# Reviewing a nanobody against a Methylophilus UPF0033 protein

A leucine on the face of a helix marks the site considered here on the UPF0033 domain-containing protein from Methylophilus. With a neighboring methionine and a loop proline it forms a hydrophobic patch, bordered by lysine, glutamate and asparagine side chains.

Target sequence: MHTNIDIELDLTGLDSPLPMLKTKELLDSLSSGQVVLVKTTAAGSEQNIRNLINNHPVTLLSLHKQDGVFNFLIEKDAAL

Starting nanobody (VHH): EVQLVESGGGLVQAGGSLRLSCVASGITVSSSAMAWYRQPPGNERDWVATIWGGLLDYADSVKGRFTVSRDNAKNTLYLQMNSLEPEDTATYYCWDYDDDIWGQGTLVTVSS

Predicted complex (target, then binder):
């Protein structure tokens, strides 16, 4: 598990559509190599955020669920 | 400036269908994070559906009955509503997340 997190985005307690949209906003703003931790509890959030990752130049480093909280560790891919 | 204009609302009997339109200017619908909301009479706005790129999500109450789509040439977002129920009666709004802009809404009334 990486310990060098550049941005932590806590979306716990937020209802749709905010977890997906705020994650999109963050992913759009990242510089190459930045690592972010996104936390959410909303139903369906896991699949929506996985879909965002698959459609952005980012890599999911890990996903951990603890106490109803999904923790997504995401890295912005290198610029070409 | 961003403008969103909804249309297509009206009176329909339960079990019927309607398609709502949201014509956008000042943004490009195909690349924008957009959503449909609805406000039942005397209640708060409730989220209905979200579209962003190729990603779609729906509120549980409308899954399987409502479909979001878009026409990029017309810069228009659609909400196809099937199997309508009286509980779907509301003013429907489209919303642009990035600019926090709402349309003026279009009223849908579903009678039994």
């Amino acid at each position: 598990m990486h310990t060098n997190i550049d941005i932590e985005l806590d979306l716990t307690g937020l209802d749709s559509p905010l977890p997906m949209l705020k994650t999109k906003e963050l992913l759009d703003s990242l510089s190459s190599g930045q690592v972010v931790l996104v936390k959410t509890t909303a139903a369906g959030s896991e699949q929506n955020i996985r879909n965002l990752i698959n459609n952005h130049p980012v890599t999911l480093l890990s996903l951990h669920k603890q106490d109803g909280v999904f923790n997504f560790l995401i890295e912005k891919d290198a610029a070409l | 400036e961003v403008q969103l204009v909804e249309s297509g609302g009206g009176l329909v009997q339960a079990g019927g269908s309607l398609r709502l339109s949201c014509v956008a200017s000042g943004i490009t619908v195909s690349s924008s994070a957009m959503a449909w909301y609805r406000q039942p009479p005397g209640n708060e706005r409730d989220w209905v559906a979200t579209i962003w790129g190729g990603l779609l999500d729906y509120a549980d109450s409308v899954k399987g009955r409502f479909t979001v789509s878009r026409d990029n040439a017309k810069n228009t977002l659609y909400l196809q509503m099937n199997s309508l129920e009286p509980e779907d009666t509301a003013t429907y709004y489209c919303w642009d997340y990035d600019d926090d802009i709402w349309g003026q809404g279009t009223l849908v009334t579903v009678s039994s």

Every structure and every effect on binding below is a computer prediction, with outcomes judged from the modelled interface and nothing measured. Residues are numbered sequentially along each chain, without an antibody numbering scheme.

At the start, the nanobody's framework residue W47 rests on target S16 and P17, while CDR2 and CDR3 meet the helices. Each step changes the best nanobody so far, called the incumbent, and is compared with it. Changes carry forward only when they rank better.

## 1. W95Y and Y97F

Both changes fall in CDR3, where W95 lies against target L21, and Y97 touches target L21 and E25 and hydrogen-bonds to the latter. The variant ranks far worse. It has no reliable pose from which to read contacts. A smaller ring at 95 and a missing hydroxyl at 97 are both plausible causes.

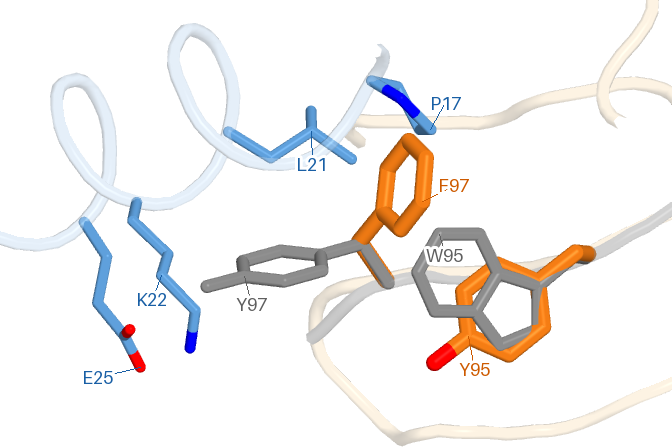
Nanobody changes W95Y and Y97F are overlaid on the earlier pose near target P17, L21, K22 and E25, with old side chains gray, new ones orange and target residues blue. These views use one predicted model apiece and draw its polar contacts as dashes; only those that persist from model to model count as bonds in the text.

## 2. L55I and W95I

Isoleucine replaces both L55 in CDR2, which contacts target N51 and L52, and W95, which covers target L21. This pair is predicted to destabilize the complex, and the nanobody's placement becomes uncertain. Losing the broad indole is the larger chemical change, but its effect cannot be separated from that of L55I.

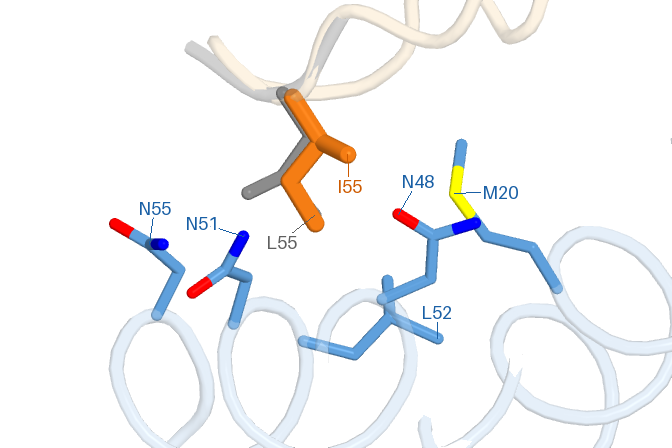
L55I is overlaid on the earlier pose beside target M20, N48, N51, L52 and N55.

## 3. Y97H

This step changes only Y97, the CDR3 tyrosine spanning target L21 and E25. Histidine ranks worse and yields no dependable pose. Although it is aromatic and can donate a hydrogen bond, it may be too short and polar to cover the leucine while reaching the glutamate.

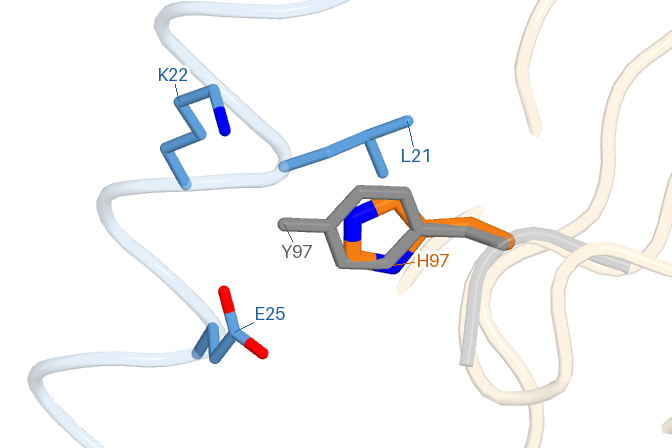
Y97H appears on the earlier pose with target L21, K22 and E25.

## 4. W52F and L55M

In CDR2, W52 leans on target K24 and L52, and L55 on target N51 and L52. With phenylalanine and methionine in their places, the ranking is essentially unchanged, so the incumbent stays. F52 reaches target M20 and L21 as well as the old partners, and M55 keeps the leucine's contacts. These hydrophobic replacements seem to fill the space adequately, though opposing effects could also cancel.

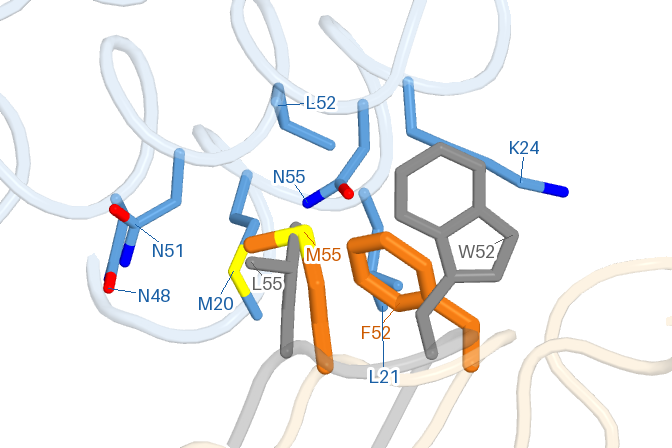
W52F and L55M are shown among target M20, L21, K24, N48, N51, L52 and N55.

## 5. D57P and Y97M

Proline replaces D57 in CDR2, a hydrogen-bond partner of target N48, and methionine replaces Y97 over target L21 and E25. A large destabilization is predicted, with no trustworthy arrangement of the chains. Neither new side chain can reproduce the original hydrogen bond, and proline may also strain the backbone.

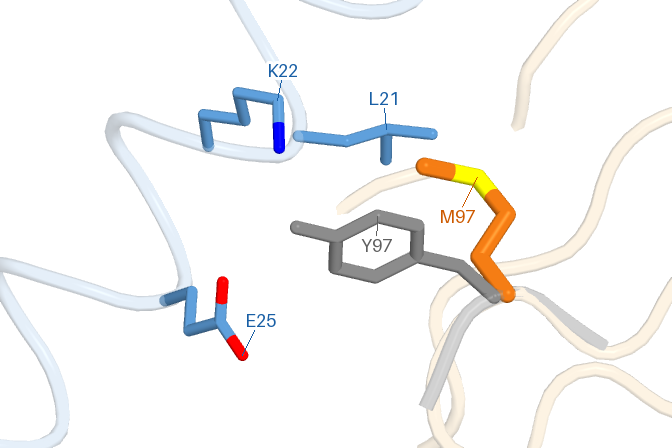
Y97M is placed on the earlier pose next to target L21, K22 and E25.

## 6. W52P and Y97G

The nanobody's W52, against target K24 and L52, becomes proline, while Y97, against target L21 and E25, becomes glycine. The result ranks far worse, and its contacts are unresolved. Removing an aromatic ring from each loop probably costs much buried surface, and either change could alter loop shape.

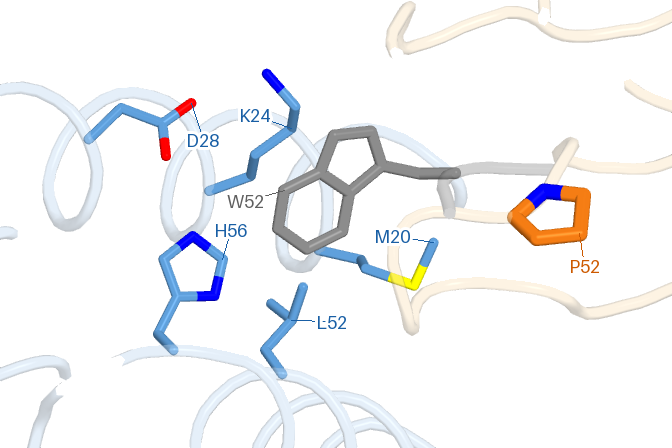
W52P is superimposed on the earlier pose with target M20, K24, D28, L52 and H56.

## 7. T50S, L55F and Y97R

T50 in CDR2 sits on target P17 and M20. It changes together with L55, beside target N51 and L52, and Y97, beside target L21 and E25. The combination is predicted to destabilize the complex greatly, and no clear binding mode emerges. Arginine could in principle pair with the glutamate, but any such benefit does not rescue this set of changes.

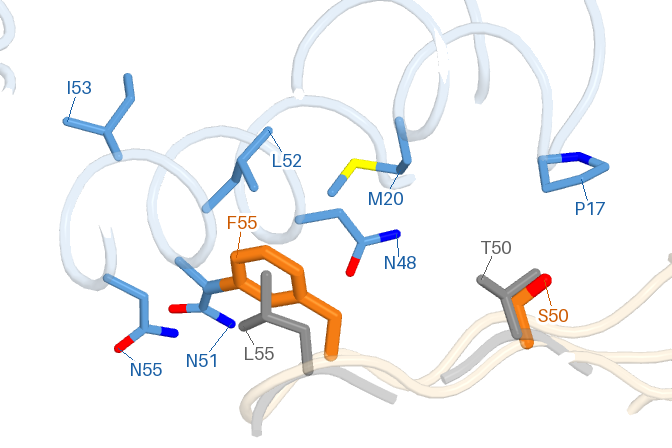
T50S and L55F are drawn with target P17, M20, N48, N51, L52, I53 and N55.

## 8. W52H and Y97F

Histidine takes the place of W52, which contacts target K24 and L52, and Y97 loses the hydroxyl that bonds to target E25. The variant ranks worse and cannot be positioned with confidence. Both positions still hold rings, which suggests that aromatic character alone is insufficient at one or both.

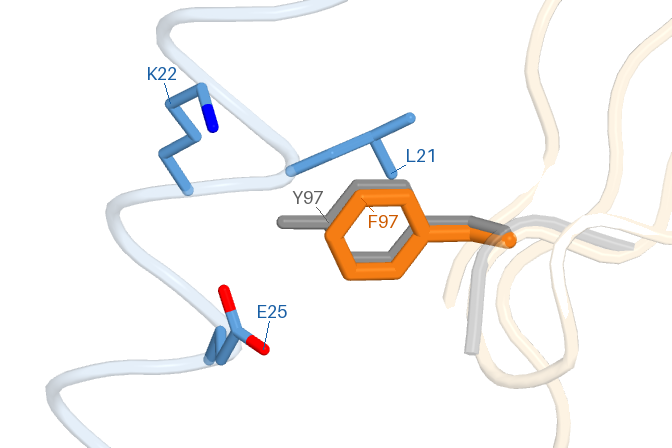
Y97F is laid over the earlier pose near target L21, K22 and E25.

## 9. T50V

The nanobody's T50, resting on target P17 and M20, exchanges its hydroxyl for a methyl group. Valine ranks better, and this design becomes the incumbent.

V50 retains both partners and adds target L21. Elsewhere, nanobody W52 gains contact with target E25 and nanobody Y97 with target L18, while nanobody L55 leaves target N51. Valine has nearly the shape of threonine, so the likely benefit is a fully nonpolar surface of the same size against the hydrophobic patch.

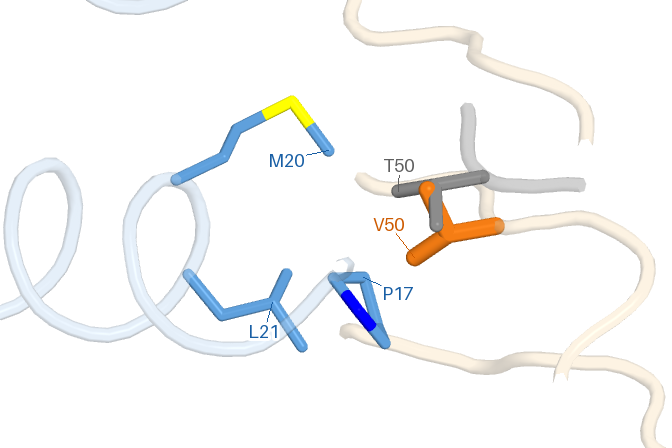
T50V is shown facing target P17, M20 and L21.

## 10. Y97D

Aspartate replaces Y97, which now touches target L18 and L21 and still hydrogen-bonds to target E25. The prediction is a much less stable complex, without a well-defined pose. A short carboxylate probably covers the leucines poorly and brings a repelling charge toward the glutamate.

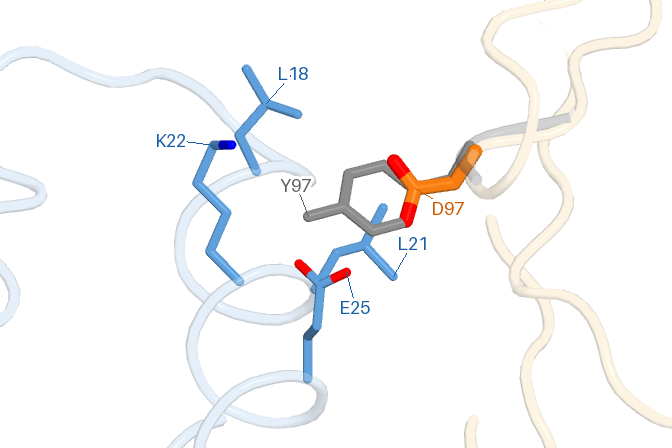
Y97D is overlaid on the earlier pose with target L18, L21, K22 and E25.

## 11. S31T and D98R

S31 in CDR1 has no consistent contact with the target, while D98 in CDR3 holds a negative charge near target E25. Changing them to threonine and arginine is predicted to stabilize the complex, and both join V50 in the incumbent.

Neither new residue makes a lasting contact, so there is no evidence of a new salt bridge. Relief of repulsion from the glutamate is a reasonable explanation, although a contribution from S31T cannot be excluded.

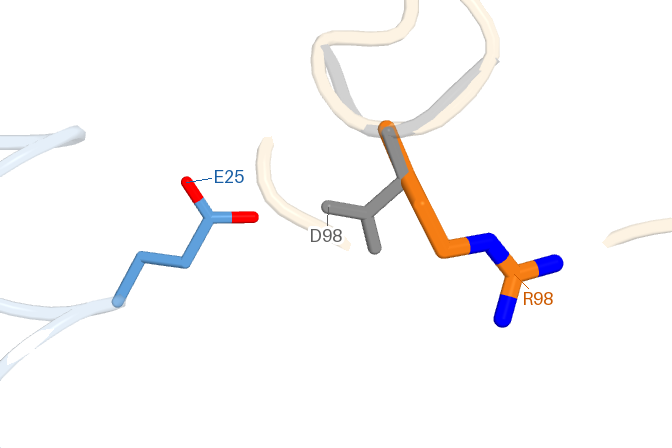
D98R is shown with target E25.

## 12. W95D

The CDR3 tryptophan lying on target L21 becomes aspartate. This single change ranks far worse and leaves the binding geometry uncertain. The leucine probably needs broad nonpolar cover, which a small charged group cannot give. That reading also fits the smaller replacements in steps 1 and 2, though those came with other changes.

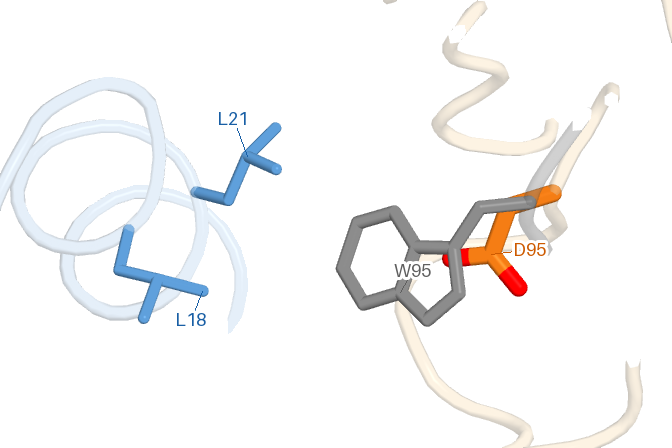
W95D is drawn beside target L18 and L21.

## 13. W95F and Y97Q

Phenylalanine replaces W95 on target L21, and glutamine replaces Y97 on target L21 and E25. Together they are predicted to destabilize the complex severely, and no credible pose remains. Phenylalanine keeps a ring and glutamine a hydrogen-bond donor, but each offers less nonpolar surface than its predecessor, so either may be responsible.

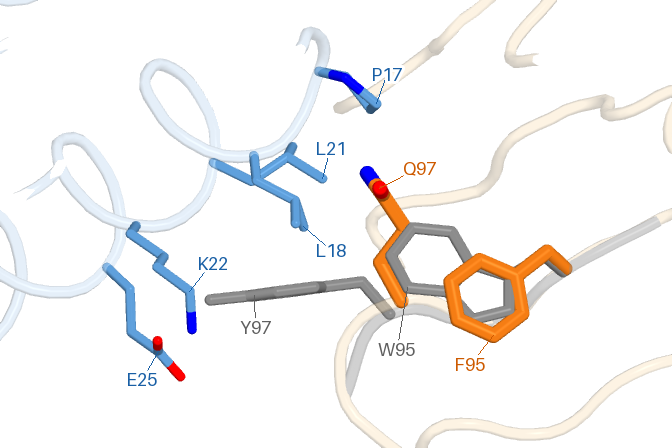
W95F and Y97Q appear on the earlier pose among target P17, L18, L21, K22 and E25.

## 14. D57A and Y97I

The nanobody's D57 hydrogen-bonds to target N48, and its Y97 bonds to target E25 while touching target L21. With alanine and isoleucine substituted, the design ranks far below the incumbent. Its contacts cannot be assigned reliably. As in step 5, both side chains lose their hydrogen-bonding groups, so the importance of D57 alone remains open.

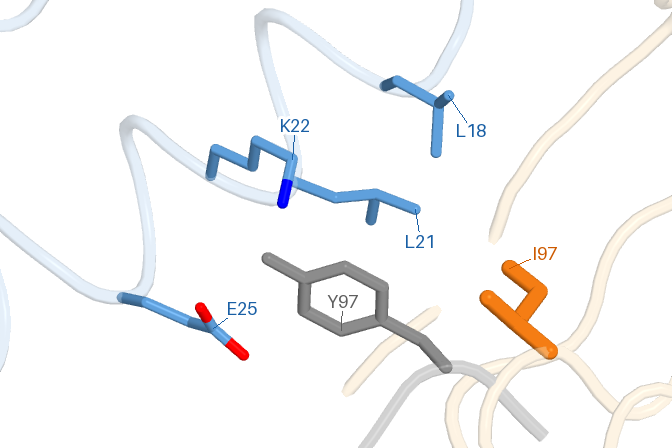
Y97I is shown near target L18, L21, K22 and E25.

## 15. S32H, L55Y and L56I

In the incumbent, L55 lies against target M20 and L52, whereas S32 in CDR1 and L56 in CDR2 have no persistent target partner. The triple change ranks better, and all three substitutions carry forward.

Y55 keeps the leucine's contacts and extends to target K24, while H32 and I56 make no regular contact. Framework residues Y37 and W47 gain target P17 and M20 respectively, and nanobody D57 adds a hydrogen bond to target N51. A tyrosine ring along the lysine's aliphatic stem may help seat the nanobody, but the other two changes could act through loop shape, so the gain belongs to the set.

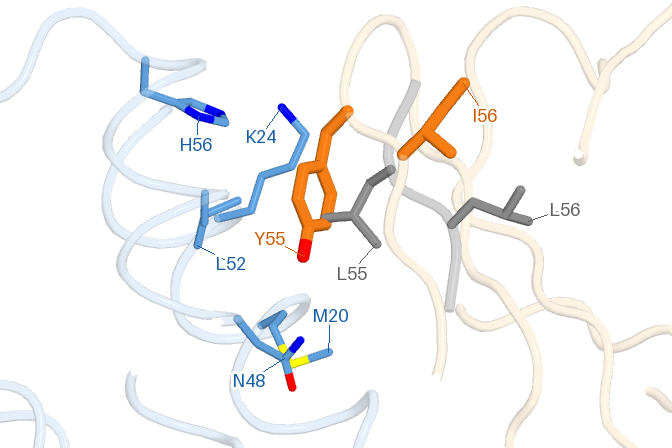
L55Y and L56I are drawn with target M20, K24, N48, L52 and H56.

## 16. Y97A

Alanine truncates Y97, which here contacts target L18, L21 and E25 and keeps its hydrogen bond to the glutamate. Strong destabilization is predicted, and the nanobody has no settled placement. Along with the histidine and aspartate variants, this suggests that the position depends on tyrosine's combination of ring surface, reach and terminal hydroxyl.

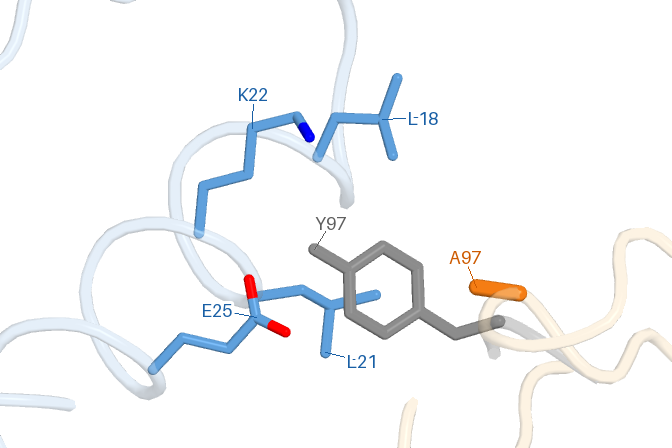
Y97A is superimposed on the earlier pose beside target L18, L21, K22 and E25.

## 17. W52F

This CDR2 change now comes alone, with W52 lying across target L21, K24 and E25. It ranks far worse. F52 holds on to target L21 and K24 but loses E25, and target M20 gains contact with nanobody V50 while losing nanobody W47.

The same change was about neutral alongside L55M in step 4, when the tryptophan had a different set of partners. The likely lesson is that the larger ring matters more in the present interface, although compensation by M55 in the earlier step is also possible.

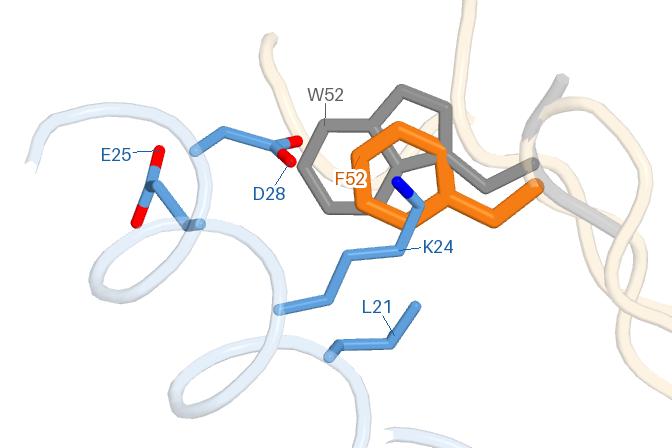
W52F is shown against target L21, K24, E25 and D28.

## 18. V50L

Leucine adds a carbon at V50, the CDR2 residue seated on target P17 and L21. The change is predicted to destabilize the complex sharply. L50 keeps those partners and also touches target M20, but the contacts that nanobody Y37, W47 and D57 gained in step 15 disappear. The longer side chain probably props the surfaces apart, gaining local contact at its neighbors' expense.

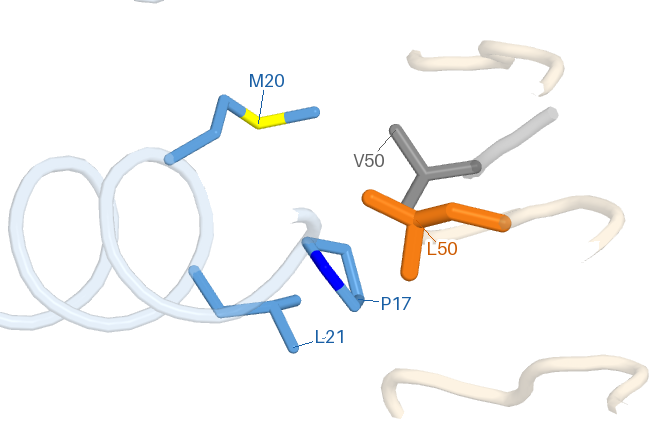
V50L is drawn with target P17, M20 and L21.

## The resulting design

The best design is the incumbent from step 15, carrying S31T, S32H, T50V, L55Y, L56I and D98R. It ranks far better than the starting nanobody, and its interface is predicted with moderate confidence.

Final sequence: EVQLVESGGGLVQAGGSLRLSCVASGITVSTHAMAWYRQPPGNERDWVAVIWGGYIDYADSVKGRFTVSRDNAKNTLYLQMNSLEPEDTATYYCWDYRDDIWGQGTLVTVSS

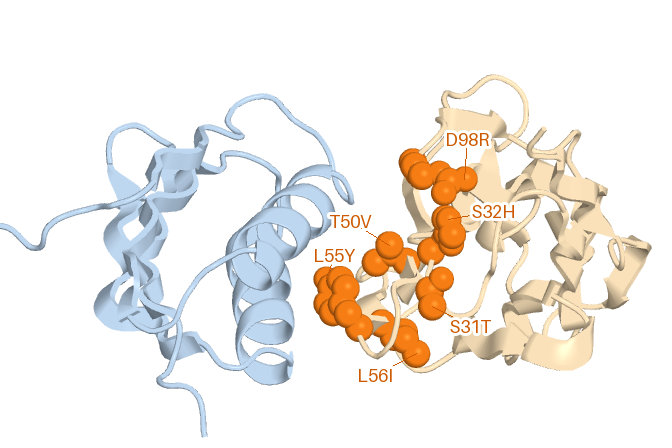
The whole final complex shows the target in pale blue and the nanobody in pale orange, with side chains that differ from the start as orange spheres.

## What this target wants from a binder

The predictions favor close hydrophobic cover around target L21, supplied by nanobody V50, W52, W95 and Y97. Position 50 does best with a compact nonpolar side chain, as valine outranks both threonine and leucine. Positions 52 and 95 favor tryptophan in the final interface. Position 97 favors tyrosine, which covers target L18 and L21 while hydrogen-bonding to target E25, and every variant lacking it ranks worse.

Around this core, framework Y37 and W47 cover target P17, nanobody Y55 spans target M20, K24 and L52, and nanobody D57 hydrogen-bonds to target N48 and N51. These aromatic and polar contacts appear worth keeping, though none of these positions is tested alone.

The predictions argue against shrinking the central aromatics, enlarging the valine at position 50, or putting aspartate at 95 or 97. Negative charge at 98, near target E25, is probably best avoided too. A substitution tolerated in one design should be checked again once its neighbors change.